Interviewer: The target is a competence protein from Streptococcaceae, with this sequence: MLHDEKQDLHFWFQDIDELGKQYRQRGLYLFAGPVGSGKTTLMHELAKSLFKGQQVMSIEDPVEIKQDDMLQLQLNEAIGLTYENLIKLSLRHRPDLLIIGEIRDSETARAVIRASLTGATVFSTIHAKSIRGVYERLLELGVSEEELAVVLQGVCYQRLIGGGGIVDFASKDYQDHQPTSWNEQIDQLLKDGHITSLQAETEKIIYS

The starting binder is: LSERQPRFMVGVAADAYQFVRDYARGRAREEAARTGGTDADIERAVEAAAQTFDDEQGKLMLEEVHRRLLIRVNQ

Structure prediction before any mutation:
Amino acid sequence: MLHDEKQDLHFWFQDIDELGKQYRQRGLYLFAGPVGSGKTTLMHELAKSLFKGQQVMSIEDPVEIKQDDMLQLQLNEAIGLTYENLIKLSLRHRPDLLIIGEIRDSETARAVIRASLTGATVFSTIHAKSIRGVYERLLELGVSEEELAVVLQGVCYQRLIGGGGIVDFASKDYQDHQPTSWNEQIDQLLKDGHITSLQAETEKIIYS
Amino acid sequence: LSERQPRFMVGVAADAYQFVRDYARGRAREEAARTGGTDADIERAVEAAAQTFDDEQGKLMLEEVHRRLLIRVNQ
Repeated sequence: MLHDEKQDLHFWFQDIDELGKQYRQRGLYLFAGPVGSGKTTLMHELAKSLFKGQQVMSIEDPVEIKQDDMLQLQLNEAIGLTYENLIKLSLRHRPDLLIIGEIRDSETARAVIRASLTGATVFSTIHAKSIRGVYERLLELGVSEEELAVVLQGVCYQRLIGGGGIVDFASKDYQDHQPTSWNEQIDQLLKDGHITSLQAETEKIIYS
Repeated sequence: LSERQPRFMVGVAADAYQFVRDYARGRAREEAARTGGTDADIERAVEAAAQTFDDEQGKLMLEEVHRRLLIRVNQ
């Protein structure tokens, strides 16, 4: 079912225009977080801002929200329209941006990497608990560190906390990423009275 | 989208149409071969599948193009 509703998402500390400055290079950009984090909304808002007036294609399973400013392709595996086949089809038309709805398996991860290696800019989503978790997940899906070094240009991680979005971003050194900015934002939400001490403890990211 | 959108959409739609049509033909070939058909039987099944696709899906795909929506191919 296609929805034509636009979801408003409040971000506590992020300005879309300022965040967009991180997306200057061609390559693969990933939007990560748990289910319901708002990552798809942010991805689409950035795509609209950065690629206004350009040829944007998406591949989704299913198309949840109609986007009049891009060409949305829906998966239908029963008739051969898989992520892999739709990516190949899309690349023949040389979109300025290819949005791939979600990386859930090795086949899709491989197809995303191949698309990115052609020089296209690719946005996609992935479930993970942190920016380091995104990197680990991609390795688990069979993507090599060498391939990631070539194509991966950024990872945006977010959650919906206290009624608003919290965002962290990395453009390098994903496996060593420090959650300093994330944890400072959590502390600010606590200080401002938007979340409890228990929520702050739960939402902080601690690797060691 | 840009003013280039109608040509872009038509091109993508045409490619998607041909892809799904060829997929249907491929499925028909595999089924006919699996059931022991002759080469002639197989080619008749492939042609019939292509015609059925054109009759059932082709009109829907053209309507999607005219509405600026991406082709939503029936299951």

All structures and effects on binding here are computed predictions, not measurements.

Is R4E with F8I a predicted upgrade over the starting sequence?

Designer: No, it's a predicted downgrade. In the binder's first helix, Arg4 lies against target Gln55 and forms a salt bridge with Asp96, while Phe8 rests on target Gln55, Met57, Leu71 and His93. The mutant has no reliable placement. Glutamate may repel Asp96, and isoleucine may cover less surface than the ring, but their effects can't be separated.

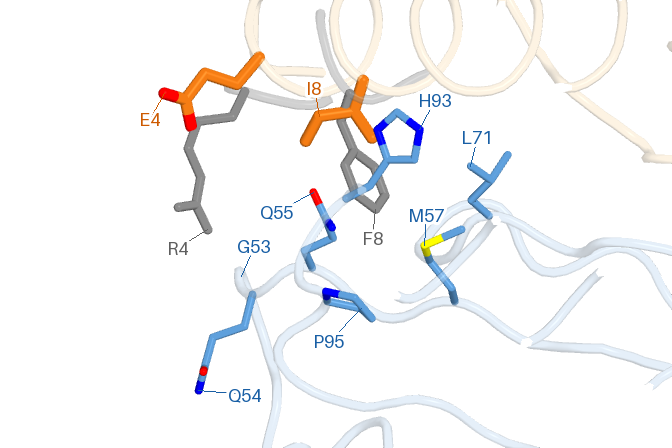
R4E and F8I near target Gln55, Met57, Leu71 and His93, with old side chains gray, new ones orange and target residues blue. Dashes in these pictures mark polar contacts in a single prediction; some don't hold up in repeat predictions, and the text doesn't count them.

Interviewer: Would F8G be expected to mature affinity?

Designer: No, it sharply erodes predicted affinity, and the binding position becomes uncertain. Glycine removes the ring that covers target Met57, Leu71 and their neighbors. That probably costs hydrophobic burial, and glycine's flexibility may also loosen the first helix.

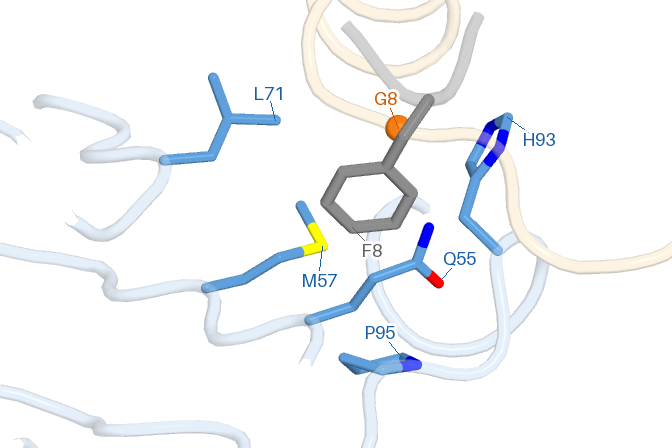
F8G laid onto the parent's pose, by target Gln55, Met57, Leu71 and His93.

Interviewer: Does F8W with R68I weaken or strengthen binding?

Designer: It strengthens predicted binding, so this mutant becomes the parent sequence. Trp8 keeps target Gln55, Met57 and Leu71 but gives up His93. In the third helix, Ile68 meets target Gln72, where arginine has no lasting contact.

The binder also shifts. Its Met9 reaches target Met70 and its Arg27 hydrogen-bonds to the backbone of target Ala78, while its Leu1 and Leu70 lose contacts. Both mutations offer more nonpolar surface, so either could be responsible.

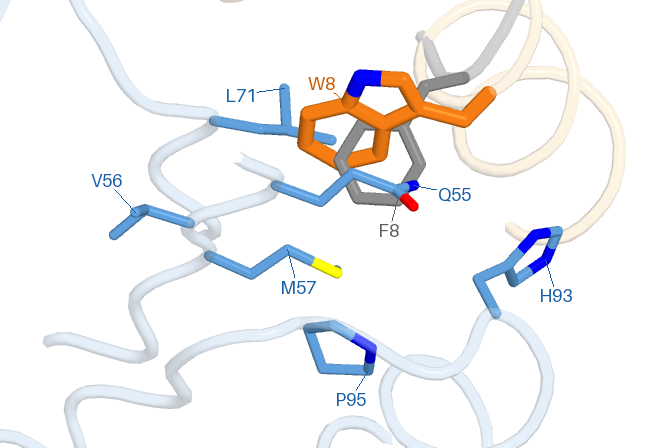
F8W among target Gln55, Met57, Leu71 and His93.

Interviewer: Does the mutant with R72F and Q75N bind less well than the parent sequence?

Designer: No, it's predicted to bind about as well, and the parent stays. Arg72, in the binder's third helix, only grazes target Lys66, whereas Phe72 settles against target Leu81. However, binder Arg27 loses its hydrogen bond, perhaps offsetting that gain. At the binder's tail, neither Gln75 nor Asn75 holds on to the target.

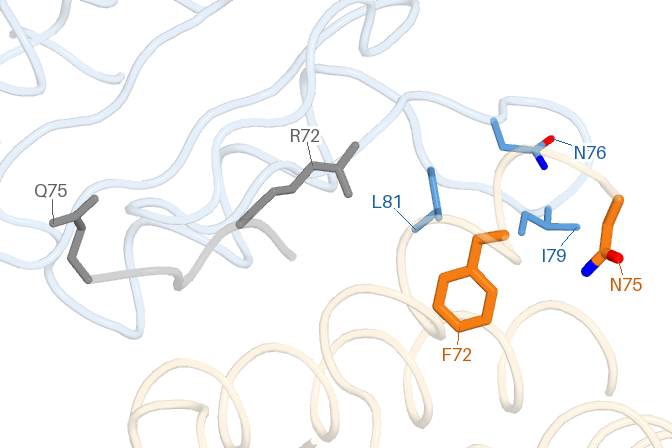
R72F and Q75N with target Asn76, Ile79 and Leu81, the old binder laid onto the new pose.

Interviewer: Is D15V with R72W an upgrade?

Designer: No, it's a large predicted downgrade, with no trustworthy pose. Asp15, in the binder's first helix, touches target Leu89, forms a salt bridge with Arg92 and hydrogen-bonds to His93. Valine can make neither polar interaction, which is a plausible cause, though bulky tryptophan at binder position 72 may contribute.

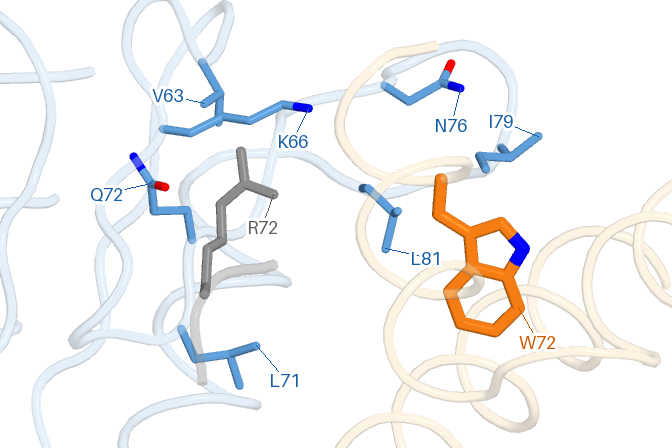
R72W laid onto the parent's pose, with target Lys66, Gln72, Asn76 and Leu81.

Interviewer: Would W8F with R72L count as affinity-maturing?

Designer: No, it erodes computed affinity. Phe8 regains target His93, while Leu72 loses arginine's faint contact with target Lys66. The binder moves, and its Met9 and Arg27 lose their holds on target Met70 and Ala78. This fits the idea that the larger ring supports a better pose, but the accompanying R72L prevents a clean test.

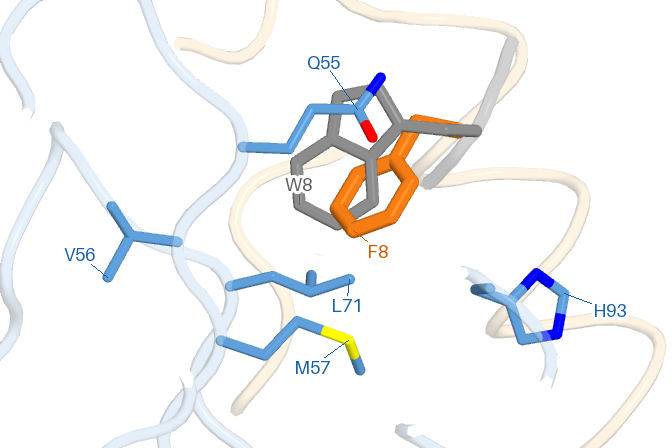
W8F beside target Gln55, Met57, Leu71 and His93.

Interviewer: Does R29Q weaken or strengthen binding?

Designer: It greatly strengthens predicted binding and joins the parent sequence. Neither arginine nor glutamine at this first-helix position has a stable target contact, so the effect appears indirect.

The pose changes and the second helix gains contacts: Thr52 with target Ile79, Phe53 with target Leu81, and a hydrogen bond from Glu56 to target Asn76. Binder Ile68 leaves target Gln72. The added packing could account for the gain, but the contacts don't explain why this mutation moves the binder.

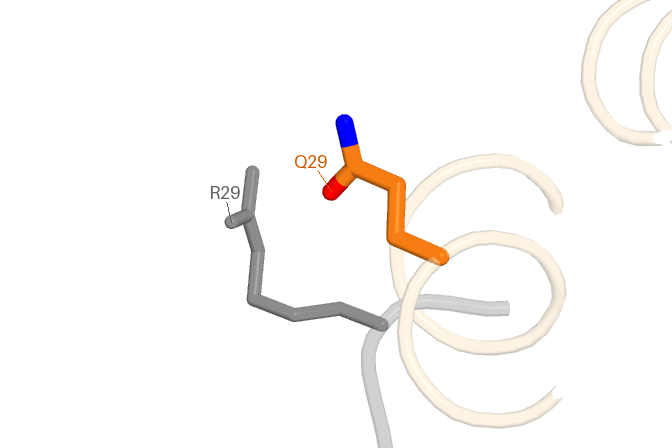
R29Q, with no target residue close enough to be drawn.

Interviewer: Does the mutant with A49E and F53W bind less well than this parent?

Designer: Yes, far less well in the prediction. Both positions are in the second helix. Residue 49 only brushes target Ile79, before and after. Phe53 sits against target Leu81, but Trp53 merely skims Ile79.

Binder Thr52 loses its packing, and binder Glu56 and Gln57 lose hydrogen bonds. Binder Leu62 picks up target Ile79, but binder Arg67 comes near the likewise positive target Lys66. The bigger ring, the added charge, or both may unseat this helix.

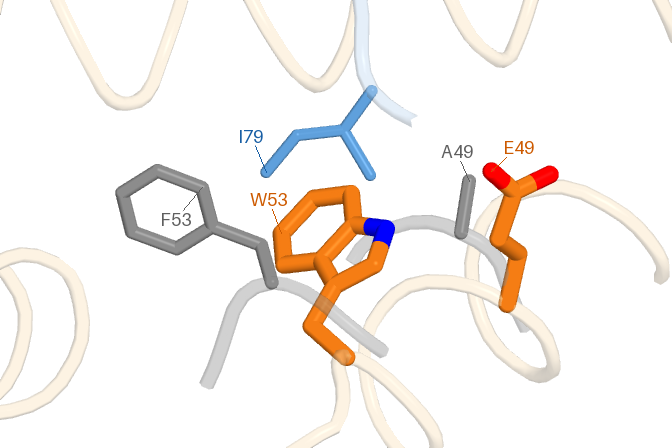
A49E and F53W near target Ile79, the old binder laid onto the new pose.

Interviewer: Is Y23F an upgrade for binding?

Designer: No, it's a predicted sideways move and isn't kept. Either ring at this first-helix position lies against Ile79 and Gly80 in a target loop. That suggests the ring does the work and tyrosine's hydroxyl adds little.

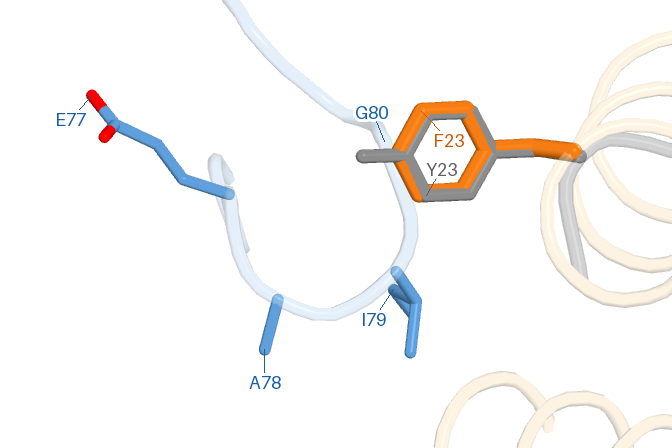
Y23F beside target Glu77, Ala78, Ile79 and Gly80.

Interviewer: Would W8Q with L62D mature affinity?

Designer: No, predicted affinity falls steeply, and no dependable pose emerges. Glutamine replaces the broad ring over target Gln55, Met57 and Leu71 with a smaller, polar group. Leu62, in a binder loop, leans on target Asp68, so aspartate there could be repelled. Either mutation might do the damage.

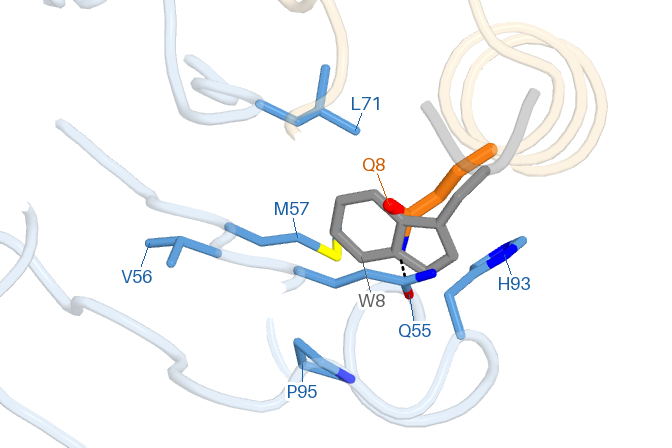
W8Q with target Gln55, Met57, Leu71 and His93.

Interviewer: Does V20W weaken or strengthen binding?

Designer: It severely weakens modelled binding. Val20, in the binder's first helix, nestles against target Ile79 and Leu81, while the mutant can't be placed with confidence. Tryptophan is hydrophobic too, so the likely problem is too much bulk for a space that suits valine.

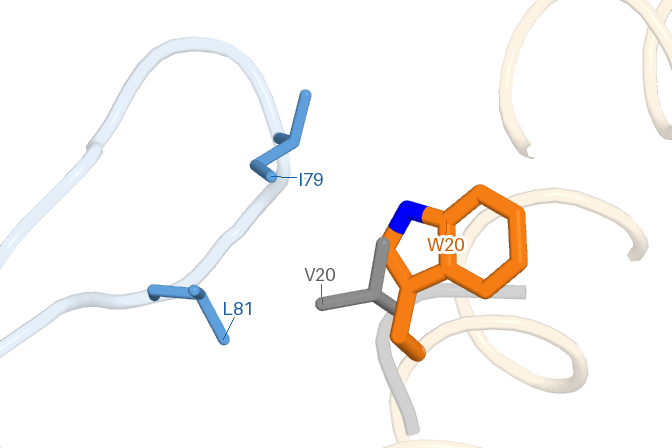
V20W next to target Ile79 and Leu81.

Interviewer: Does the mutant with V12L and Y23L bind less well than the parent sequence?

Designer: Yes, it's expected to bind less well. In the first helix, Leu12 keeps valine's partners, target Met57, Leu71 and His93, while Leu23 retains target Gly80 but loses Ile79.

Nearby, binder Trp8 loses target Met57, binder Asp15 loses target Leu89, and binder Phe19 trades target Gly80 for Leu89. New contacts from binder Arg27 and Ala49 to target Ile79 apparently don't compensate. Leucine may crowd its neighbors at position 12, or cover too little at 23.

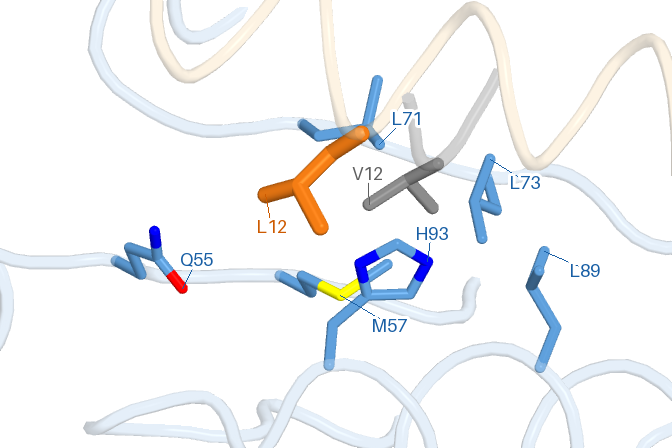
V12L among target Met57, Leu71, Leu89 and His93.

Interviewer: Is V12T with E56I an upgrade?

Designer: No, it's a major predicted downgrade, leaving the pose unresolved. Threonine has roughly valine's shape but would put a hydroxyl against nonpolar target Met57 and Leu71. In the second helix, isoleucine can't reproduce Glu56's hydrogen bond to target Asn76. Both are plausible costs, and neither is isolated.

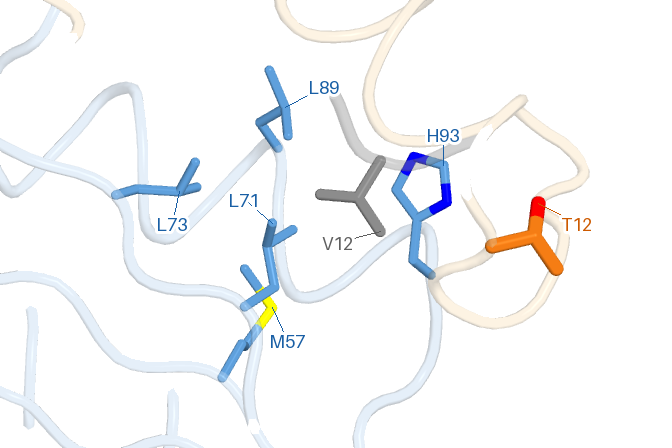
V12T laid onto the parent's pose, near target Met57, Leu71 and His93.

Interviewer: Would M9R with E56Y be an affinity-maturing change?

Designer: No, it lowers predicted affinity. Met9, in the first helix, lies across target Met70 and Leu71. Arg9 keeps Leu71 and hydrogen-bonds to the backbone of target Asp68, but loses Met70. Tyr56 exchanges the hydrogen bond to target Asn76 for packing against Gln74.

Binder Gln57 and Leu62 also lose packing, and binder Met61 gains target Leu71 but drops its backbone hydrogen bond to Lys66. The new contacts seem not to repay those lost.

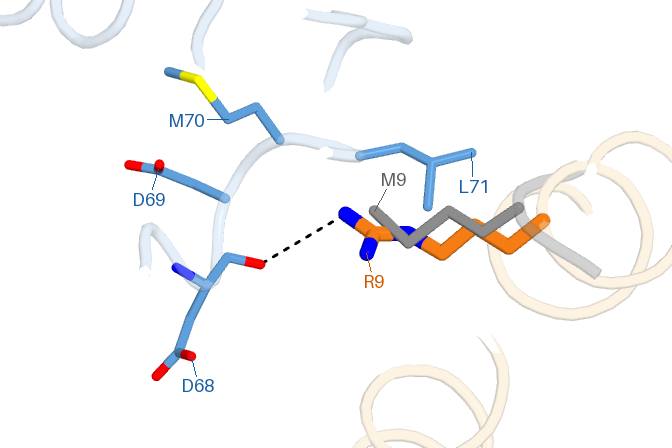
M9R beside target Asp68, Asp69, Met70 and Leu71.

Interviewer: Does Q5K weaken or strengthen binding?

Designer: It weakens predicted binding. Gln5, in the first helix, lightly touches target Gly53 and Gln54, while Lys5 finds no steady partner. Binder Met61 also loses its backbone hydrogen bond to target Lys66. That may matter, but the local contacts don't explain the connection.

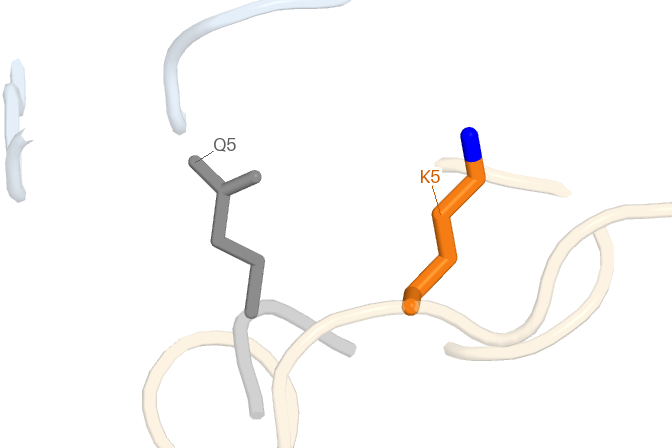
Q5K, the old binder laid onto the new pose, with no target residue near enough to be drawn.

Interviewer: Which design comes out best overall?

Designer: The one carrying F8W, R29Q and R68I, which has a confidently modelled interface and is predicted to bind far better than the start. Its sequence is: LSERQPRWMVGVAADAYQFVRDYARGRAQEEAARTGGTDADIERAVEAAAQTFDDEQGKLMLEEVHRILLIRVNQ

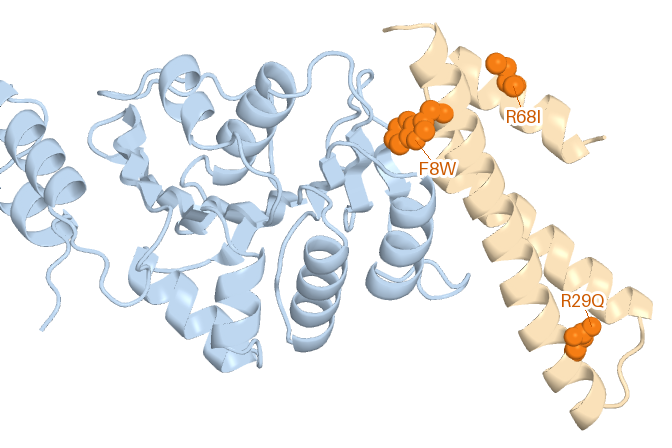
The whole final complex, target pale blue and binder pale orange, with side chains that differ from the start as orange spheres.

Interviewer: What does this target want from a binder?

Designer: The predictions favor a first helix that spans the target's hydrophobic patches. Around target Met57, Met70 and Leu71, that means a large aromatic at binder position 8, probably tryptophan, with methionine at 9 and a compact nonpolar residue at 12. Around target Ile79 to Leu81, it means the binder's Phe19, a small hydrophobic side chain at 20 and either tyrosine or phenylalanine at 23. Between them, binder Asp15 pairs with target Arg92 and His93.

They also favor an engaged second helix, with Thr52 and Phe53 against target Ile79 and Leu81, and Glu56 and Gln57 hydrogen-bonding to target Asn76 and the Gln74 backbone. Glutamine at binder position 29 appears to promote that pose from outside the interface.

They disfavor glycine at binder position 8, tryptophan at 20 and lysine at 5. Less certainly, since these mutations come in pairs, they argue against removing the acids at 15 and 56, putting polar groups at 8 or 12, enlarging 12 or 53, and placing an acid beside target Asp68 or Asp96.